The starting design is a 90-residue helical minibinder that lays its third helix and the following loop against a GNAT family acetyltransferase from Flavobacteriaceae. Nothing here has been assayed: the structures and all effects on binding are computed predictions.

Target: MKFLERNTLSQIEKEQIIGLWNREYPQNLRYEKPEQFEAYLNGLKDQYHILIVDDNENIIGWYFDFIREEERWFAAIIDSEFQGKGLGTNLLNLARKQRKELNGWVIPSADYVKCNGSPYRSPLEFYKKNGFEIYNDVKLETDKIRAIKIKWSSE

Starting design: MRRRLTPEERKERLRELAREALEELRELAREEYGSDDVREAFEEHEDAFAHVLAKWAIAYEEKRYRLPTPFPFYSYSEVLEALKEVLAEQ

This is the structural model for those sequences.
């Protein structure tokens, strides 16, 4: 297992991350084409990425953060075959060395299914255990998903 | 208000955004593909045009919610459908 830091992603890295995203998030949030993913990435200010790669150079985890309206925002995904091994905690610990705050959205429910038909499992309890404050009253409700705000602060 | 949109409201929103992006789409056709025919350029380079509209959609939806989000707002097929309809008007 290696943790690799990036300020920009290569085309191959983007393709693998899209695959990881599409396997692990709810089906209705999938990226169908690299151009959709690139449209999102190209709008990010001061983006920073951490990749988790296995011994075969396959990306099995992705963390990224960026600035939007003077706040640091992030998201993270770990391949479900590699969950439960402390990789998520290690990823956050590495990222937080350089940050004073992280803002994110988390889907708190089990109402969604992944592309393979299995249920999406909320990472809410994981973030609680890792010192994130949960803002149940701050909601993102789009046509595709419902999520709530989380935040971590160093002080 | 962040209520869910009906399927028709989503389509109209994307069509409105595609119309607002028309000058950028024409510029893409001319500058990247040497074409004064934006419809033909789109038919040959759908992914590049989808990228432009996706950028407009992200910027619009982030202002509407006033919070950043990494989650896609529209599918690729929704983006392409809006482009097809609006560029057919040209």
């Amino acid at each position: 297992m290696k943790f690799l830091e990036r300020n920009t992603l290569s085309q191959i890295e983007k393709e693998q991350i899209i695959g990881l995203w599409n396997r692990e998030y709810p089906q209705n949030l999938r990226y169908e084409k690299p151009e959709q993913f690139e449209a999102y990435l190209n709008g990010l200010k001061d983006q920073y990425h951490i990749l988790i790669v296995d011994d075969n150079e396959n990306i099995i985890g992705w963390y990224f953060d960026f600035i939007r309206e003077e706040e640091r925002w992030f998201a993270a995904i770990i391949d479900s075959e590699f969950q439960g091994k402390g990789l998520g905690t290690n990823l956050l610990n590495l990222a937080r060395k350089q940050r004073k705050e992280l803002n994110g959205w988390v889907i708190p429910s089990a109402d969604y299914v992944k592309c393979n038909g299995s249920p999406y499992r909320s990472p809410l309890e994981f973030y609680k255990k890792n010192g994130f404050e949960i803002y149940n009253d701050v909601k993102l409700e789009t046509d595709k998903i419902r999520a709530i705000k989380i935040k971590w602060s160093s002080e | 208000m962040r209520r869910r949109l009906t399927p028709e409201e989503r389509k109209e929103r994307l069509r409105e955004l595609a119309r607002e992006a028309l000058e950028e789409l024409r510029e893409l056709a001319r500058e990247e593909y040497g074409s004064d025919d934006v419809r033909e350029a789109f038919e040959e380079h759908e992914d590049a045009f989808a990228h432009v509209l996706a950028k407009w959609a992200i910027a619009y939806e982030e202002k509407r919610y006033r919070l950043p989000t990494p989650f896609p707002f529209y599918s690729y097929s929704e983006v392409l459908e809006a482009l097809k309809e609006v560029l057919a008007e040209q």

Along that helix, binder His51 and Ile58 rest on the target helix spanning Glu35 to Tyr40, flanked by salt bridges from binder Asp47 and Glu62 to target Lys33 and Arg68. The loop, from binder Leu67 to Phe73, crosses a largely hydrophobic surface that includes target Trp21, Tyr31 and Trp105. The binder's N-terminal region meets the target loop around Asp143. Each round edits the best design so far, the incumbent.

## Round 1: P72D

Binder Pro72 lies in the loop, against target Leu29 and Tyr31. With P72D introduced, predicted affinity falls, and proline stays. The variant has no reliable placement, but aspartate probably loosens the loop and brings charge to a nonpolar patch.

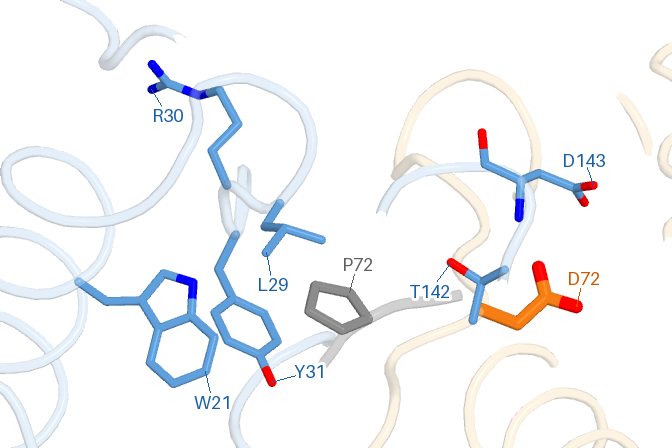
P72D laid onto the earlier pose, with the old side chain gray, the new one orange and target residues, including Leu29 and Tyr31, blue. Only one of the repeated predictions is pictured each time, with dashes for its possible hydrogen bonds; some don't hold up in repeat predictions, and the text doesn't count them.

## Round 2: P70R

Binder Pro70 touches target Tyr40, and its backbone hydrogen-bonds to target Tyr31. The P70R variant is predicted to bind less tightly than the incumbent and is dropped. Its pose is uncertain; a long, charged side chain plausibly fits badly where a compact ring sat.

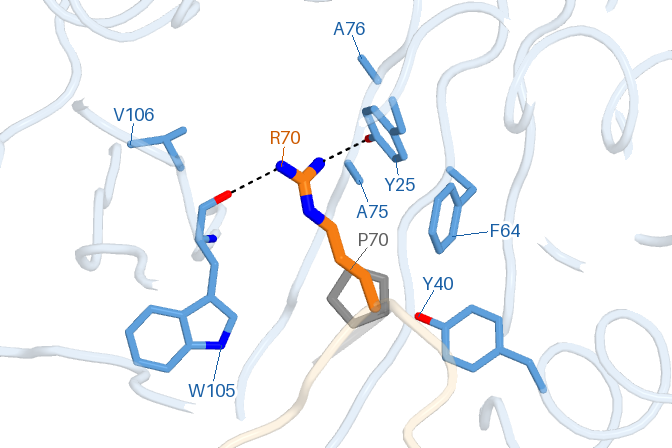
P70R near target Tyr25, Tyr40 and Phe64.

## Round 3: R4L

Binder Arg4, in the N-terminal tail, sits near the like charge of target Arg146. R4L seems not to matter for predicted binding, so arginine stays. Leucine removes that charge and touches target Thr142 and Asp143, apparently for no net gain.

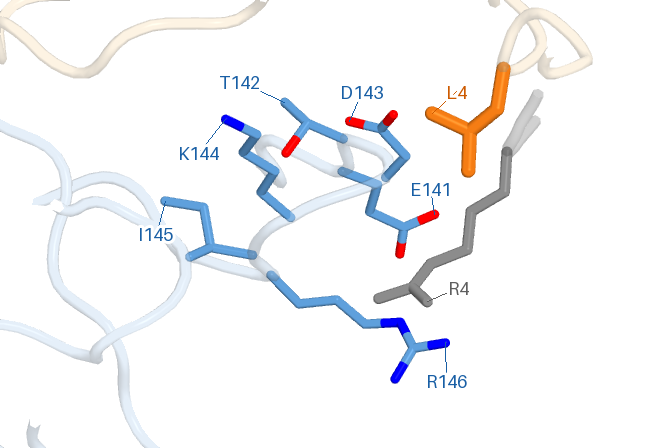
R4L beside target Thr142, Asp143 and Arg146.

## Round 4: E62Q, Y65L, F71W, Y76L

Binder Glu62 pairs with target Arg68, while binder Tyr65 covers target Leu140 and Thr142. Binder Phe71 nestles among target Trp21, Tyr25, Leu29, Leu140 and Ile145, and binder Tyr76, on helix 4, meets target Glu32, Lys33 and Gln36. The combined variant is a worse predicted binder than the incumbent and is set aside. No dependable pose emerges, and no single edit can be blamed.

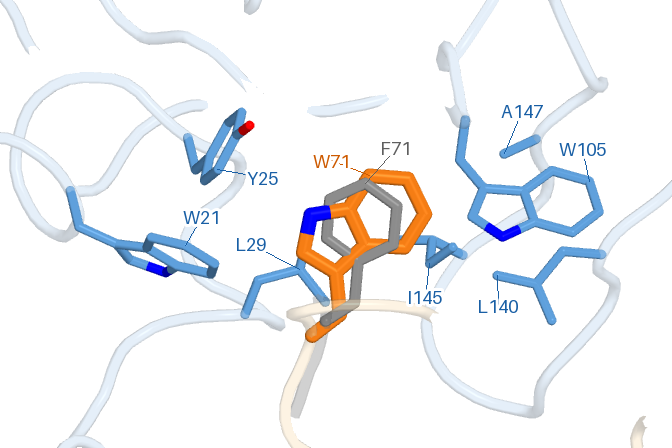
F71W among target Trp21, Tyr25 and Leu29.

## Round 5: L67V

Binder Leu67 leans on target Trp105 near the start of the loop. With L67V introduced, computed affinity rises sharply, making this the incumbent. Valine keeps the tryptophan contact, while binder Phe71 leaves target Leu140. A shorter, β-branched side chain may seat the loop better, though the contacts alone don't explain so large a gain.

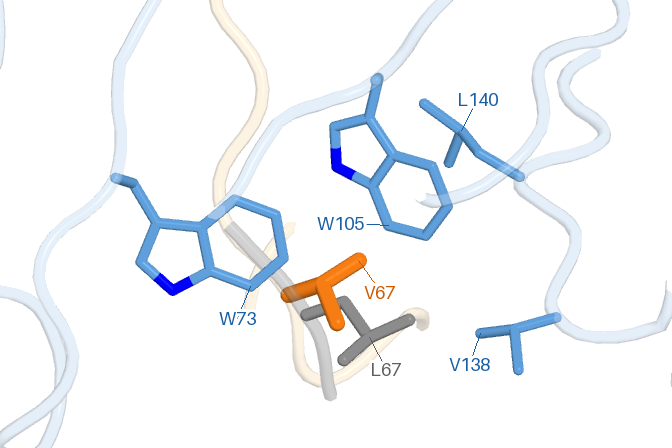
L67V beside target Trp73 and Trp105.

## Round 6: D47K, H51S, V67F, F71I

Binder Asp47 pairs with target Lys33, and binder His51 hydrogen-bonds to the backbone of target Glu35. Binder Val67 touches target Trp105, and binder Phe71 the cluster around target Trp21. This variant is modelled to bind far less tightly and is discarded. It cannot be placed with confidence; charge reversal, a lost hydrogen bond and altered loop packing could all contribute.

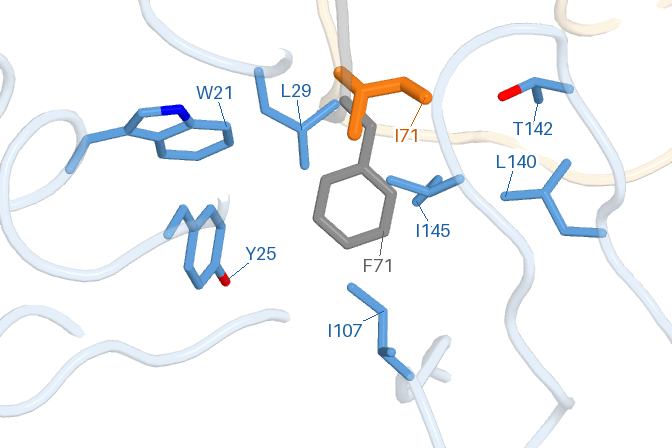
F71I among target Trp21, Tyr25 and Ile145.

## Round 7: E62Q

Binder Glu62, on helix 3, forms the salt bridge to target Arg68. On its own, E62Q seems to hurt predicted binding badly, so glutamate stays. Glutamine only grazes target Tyr40 and Arg68. Since the two side chains are nearly the same size, the charge is probably what counts.

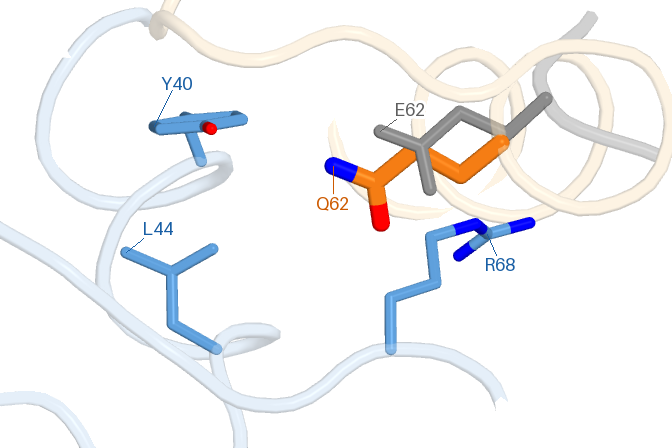
E62Q near target Tyr40 and Arg68.

## Round 8: Y65K

Late in helix 3, binder Tyr65 lies across target Leu140, Glu141 and Thr142, hydrogen-bonding to the Glu141 backbone. The Y65K variant is a far worse binder in the model and is dropped. Lysine keeps only target Leu140, which binder Phe71 also regains. A thin, flexible chain likely cannot replace the broad ring and its hydroxyl.

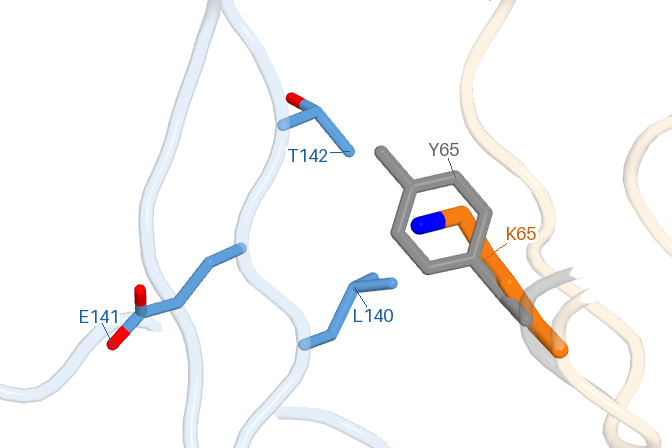
Y65K against target Leu140, Glu141 and Thr142.

## Round 9: L5M

Binder Leu5, in the tail, just brushes target Asp143. With L5M introduced, expected affinity holds steady and the incumbent stands. The methionine backbone hydrogen-bonds to Asp143 while binder Arg10 stops packing there, perhaps an even trade.

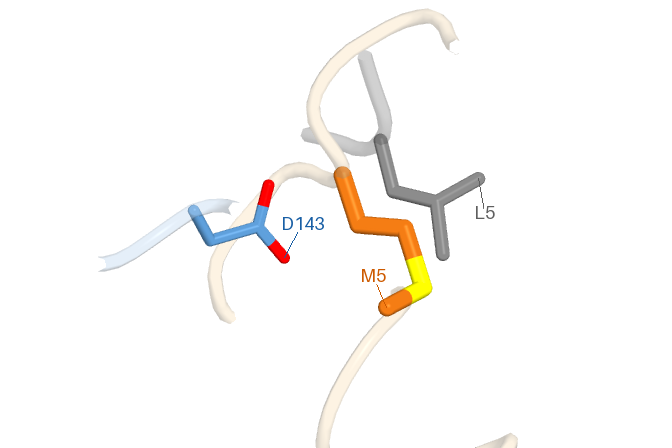
L5M beside target Asp143.

## Round 10: F71Y

Binder Phe71 sits against target Trp21, Tyr25, Leu29 and Ile145. The F71Y variant is predicted to bind far less tightly and is not kept. There is no trustworthy pose, but the only addition is a hydroxyl, suggesting that this hydrophobic pocket lacks either room or a partner for it.

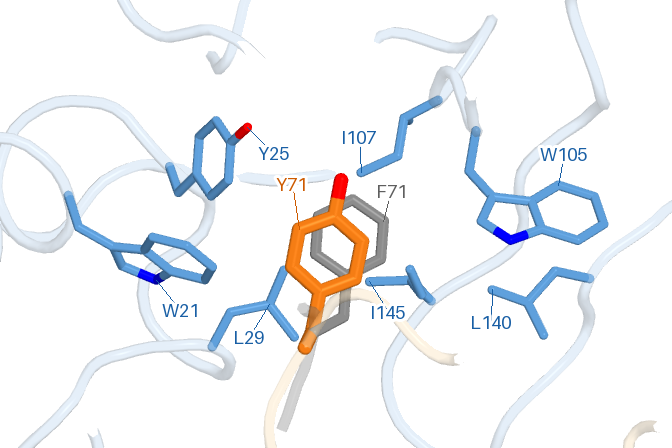
F71Y among target Trp21, Tyr25, Leu29 and Ile145.

## Round 11: R4I

Binder Arg4 still lies near target Arg146. R4I seems to hurt computed binding severely, so arginine remains. Isoleucine touches target Thr142 and Asp143, while binder Pro70 and Phe71 lose target Phe64 and Tyr25, respectively. Leucine was tolerated, so lost charge is an unlikely cause; β-branching may shift the tail and, indirectly, the binding loop.

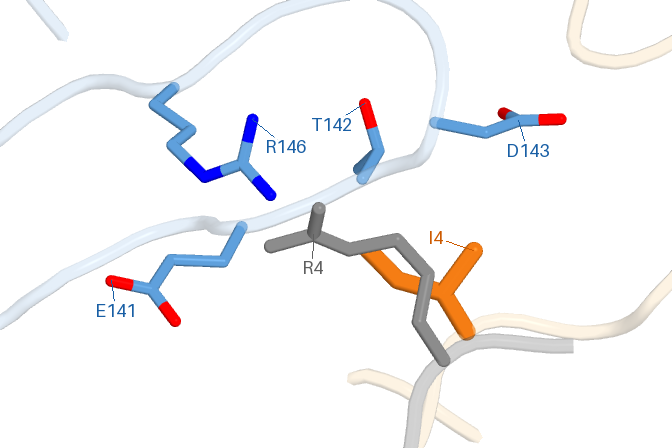
R4I beside target Thr142, Asp143 and Arg146.

## Round 12: E16R, H45N, A54F, K55Q

Binder Glu16, on helix 1, and His45, in a loop, make no lasting target contact; binder Ala54 and Lys55, on helix 3, skim target Ala39. The combined variant is a better predicted binder, and all four edits carry forward.

Binder Phe54 now rests on target Gln36 and binder Gln55 on target Ala39, while the other two still make no steady contact. Target Gln36 gains a hydrogen bond to the backbone of binder Tyr74 and loses binder Tyr76, and binder Arg4 settles against target Asp143. Fuller packing between the helices is a plausible cause, but no edit is isolated.

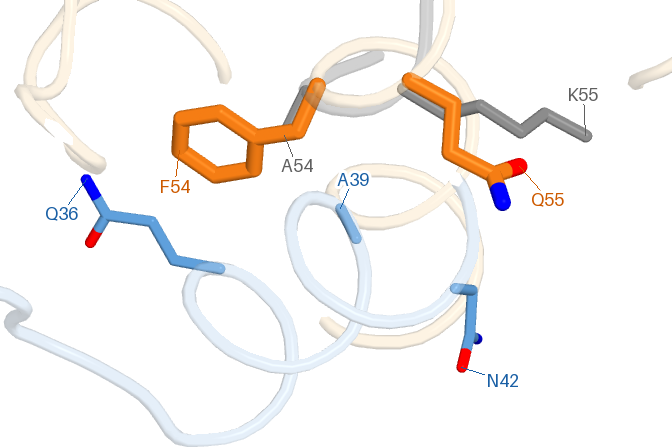
A54F and K55Q facing target Gln36, Ala39 and Asn42.

## Round 13: F73L

Binder Phe73, in the loop, covers target Thr142. With F73L introduced, modelled affinity falls steeply, and phenylalanine stays. Leucine still reaches Thr142, but binder Thr69 loses target Leu140, so the ring may brace the loop as a whole.

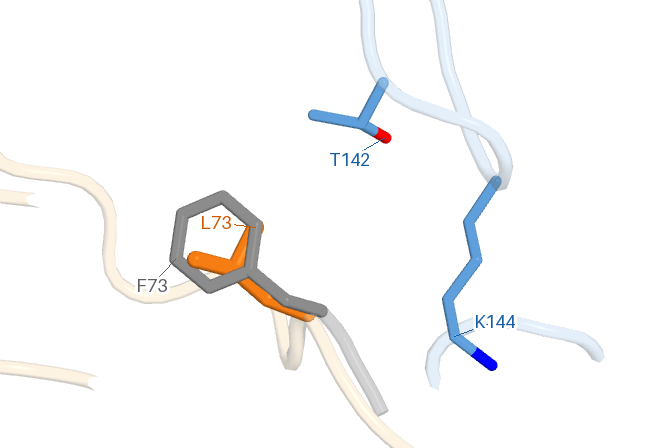
F73L near target Thr142 and Lys144.

## Round 14: V67T

Binder Val67 now touches target Trp73 and Trp105. The V67T variant is predicted to bind far more tightly and becomes the incumbent. Threonine gives up Trp73 but stays against Trp105 and hydrogen-bonds to it. It has nearly valine's shape, so the likely gain is a hydroxyl placed where a partner is available.

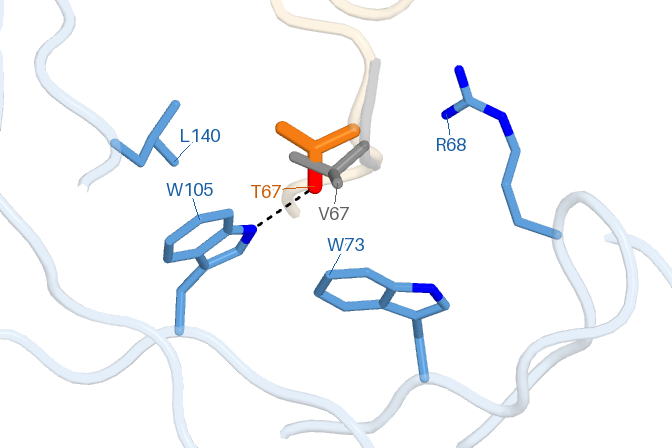
V67T beside target Trp73 and Trp105.

## Round 15: F54I

Binder Phe54 rests on target Gln36. F54I seems to hurt predicted binding greatly and is dropped. Isoleucine touches target Gln36 and Ala39, and binder Tyr76 regains Gln36, but binder His51 swaps its hydrogen bond from the target's Glu35 backbone to Asn42. The helices may sit less well together despite the added contacts.

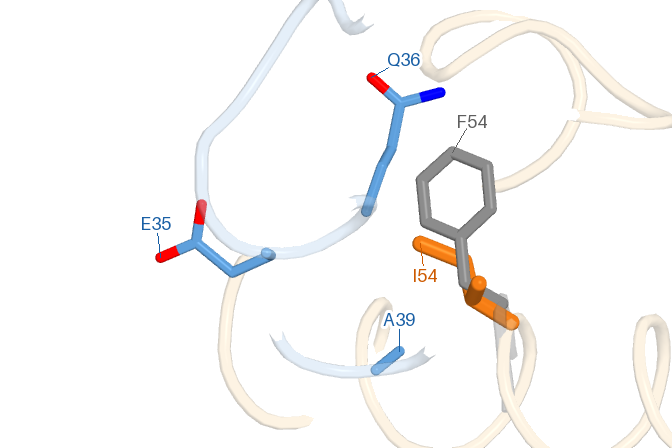
F54I facing target Glu35, Gln36 and Ala39.

## Round 16: L5E

In this incumbent, the backbone of binder Leu5 hydrogen-bonds to target Asp143. The L5E variant is computed to be about as good a binder, and leucine stays. Glutamate loses that bond and brings like charge near Asp143, suggesting that this position contributes little.

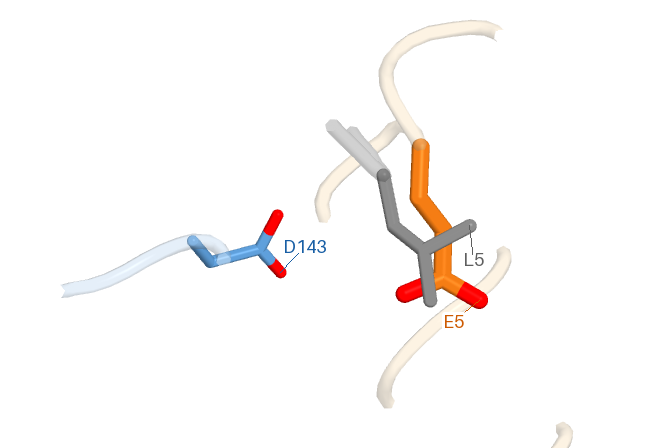
L5E beside target Asp143.

## Round 17: I58Y

Binder Ile58, on helix 3, sits against target Ala39 and Tyr40. With I58Y introduced, predicted affinity drops a long way, so isoleucine remains. Tyrosine keeps both partners, and binder Glu62 adds packing against target Arg68. The contacts don't explain the loss, though the larger ring may crowd the helices.

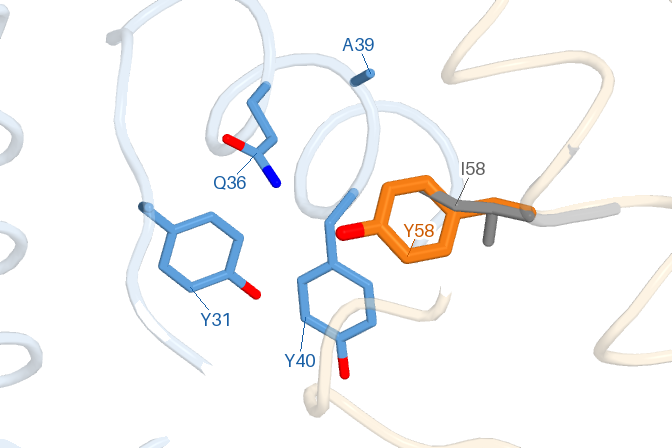
I58Y against target Ala39 and Tyr40.

## Round 18: K63Q

Binder Lys63, on helix 3, scarcely reaches target Arg68. K63Q seems not to matter for modelled binding, and the incumbent stands. Glutamine's contact is just as faint, as one would expect at the interface's edge.

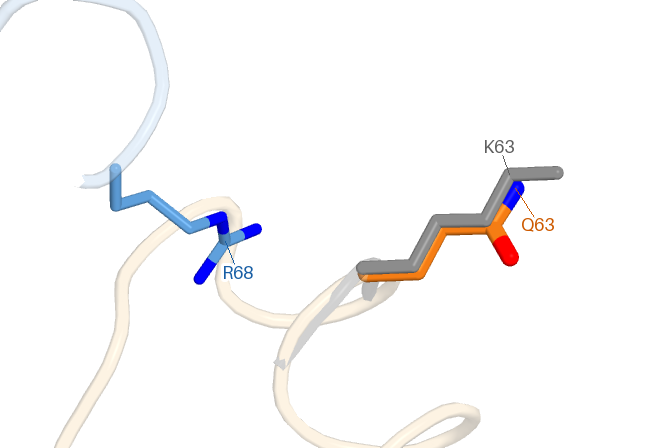
K63Q near target Arg68.

## The resulting design and what the target wants

The best design comes from round 14. It carries E16R, H45N, A54F, K55Q and L67T, has a confidently modelled interface, and is predicted to bind far better than the start.

Final design: MRRRLTPEERKERLRRLAREALEELRELAREEYGSDDVREAFEENEDAFAHVLFQWAIAYEEKRYRTPTPFPFYSYSEVLEALKEVLAEQ

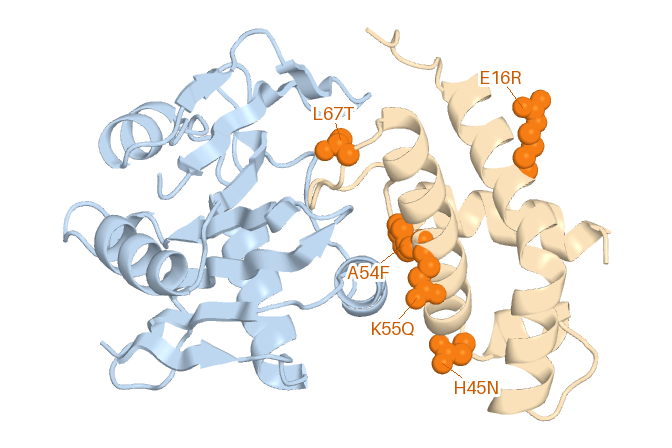
The final complex, with the target pale blue, the binder pale orange and side chains that differ from the start as orange spheres.

In the binder's loop, the predictions favor a close fit. Position 67 does best with a small, β-branched residue, especially threonine, which can hydrogen-bond to target Trp105. Prolines at 70 and 72 are preferred to the charged replacements tried, and phenylalanines are favored at 71 and 73, where even tyrosine and leucine, respectively, are costly.

On binder helix 3, the predictions favor an acid at 62 facing target Arg68, aromatic rings at 54 and 65 over target Gln36 and Leu140, and a compact hydrophobe at 58. Binder Asp47 and His51 keep their polar contacts, though neither is tested alone. Binder positions 5 and 63 look tolerant, while position 4 accepts leucine but not isoleucine. The changes to avoid are neutralizing Glu62, putting a bulky ring at 58, removing the interface aromatics, and adding polar groups to the loop where they have no evident partner.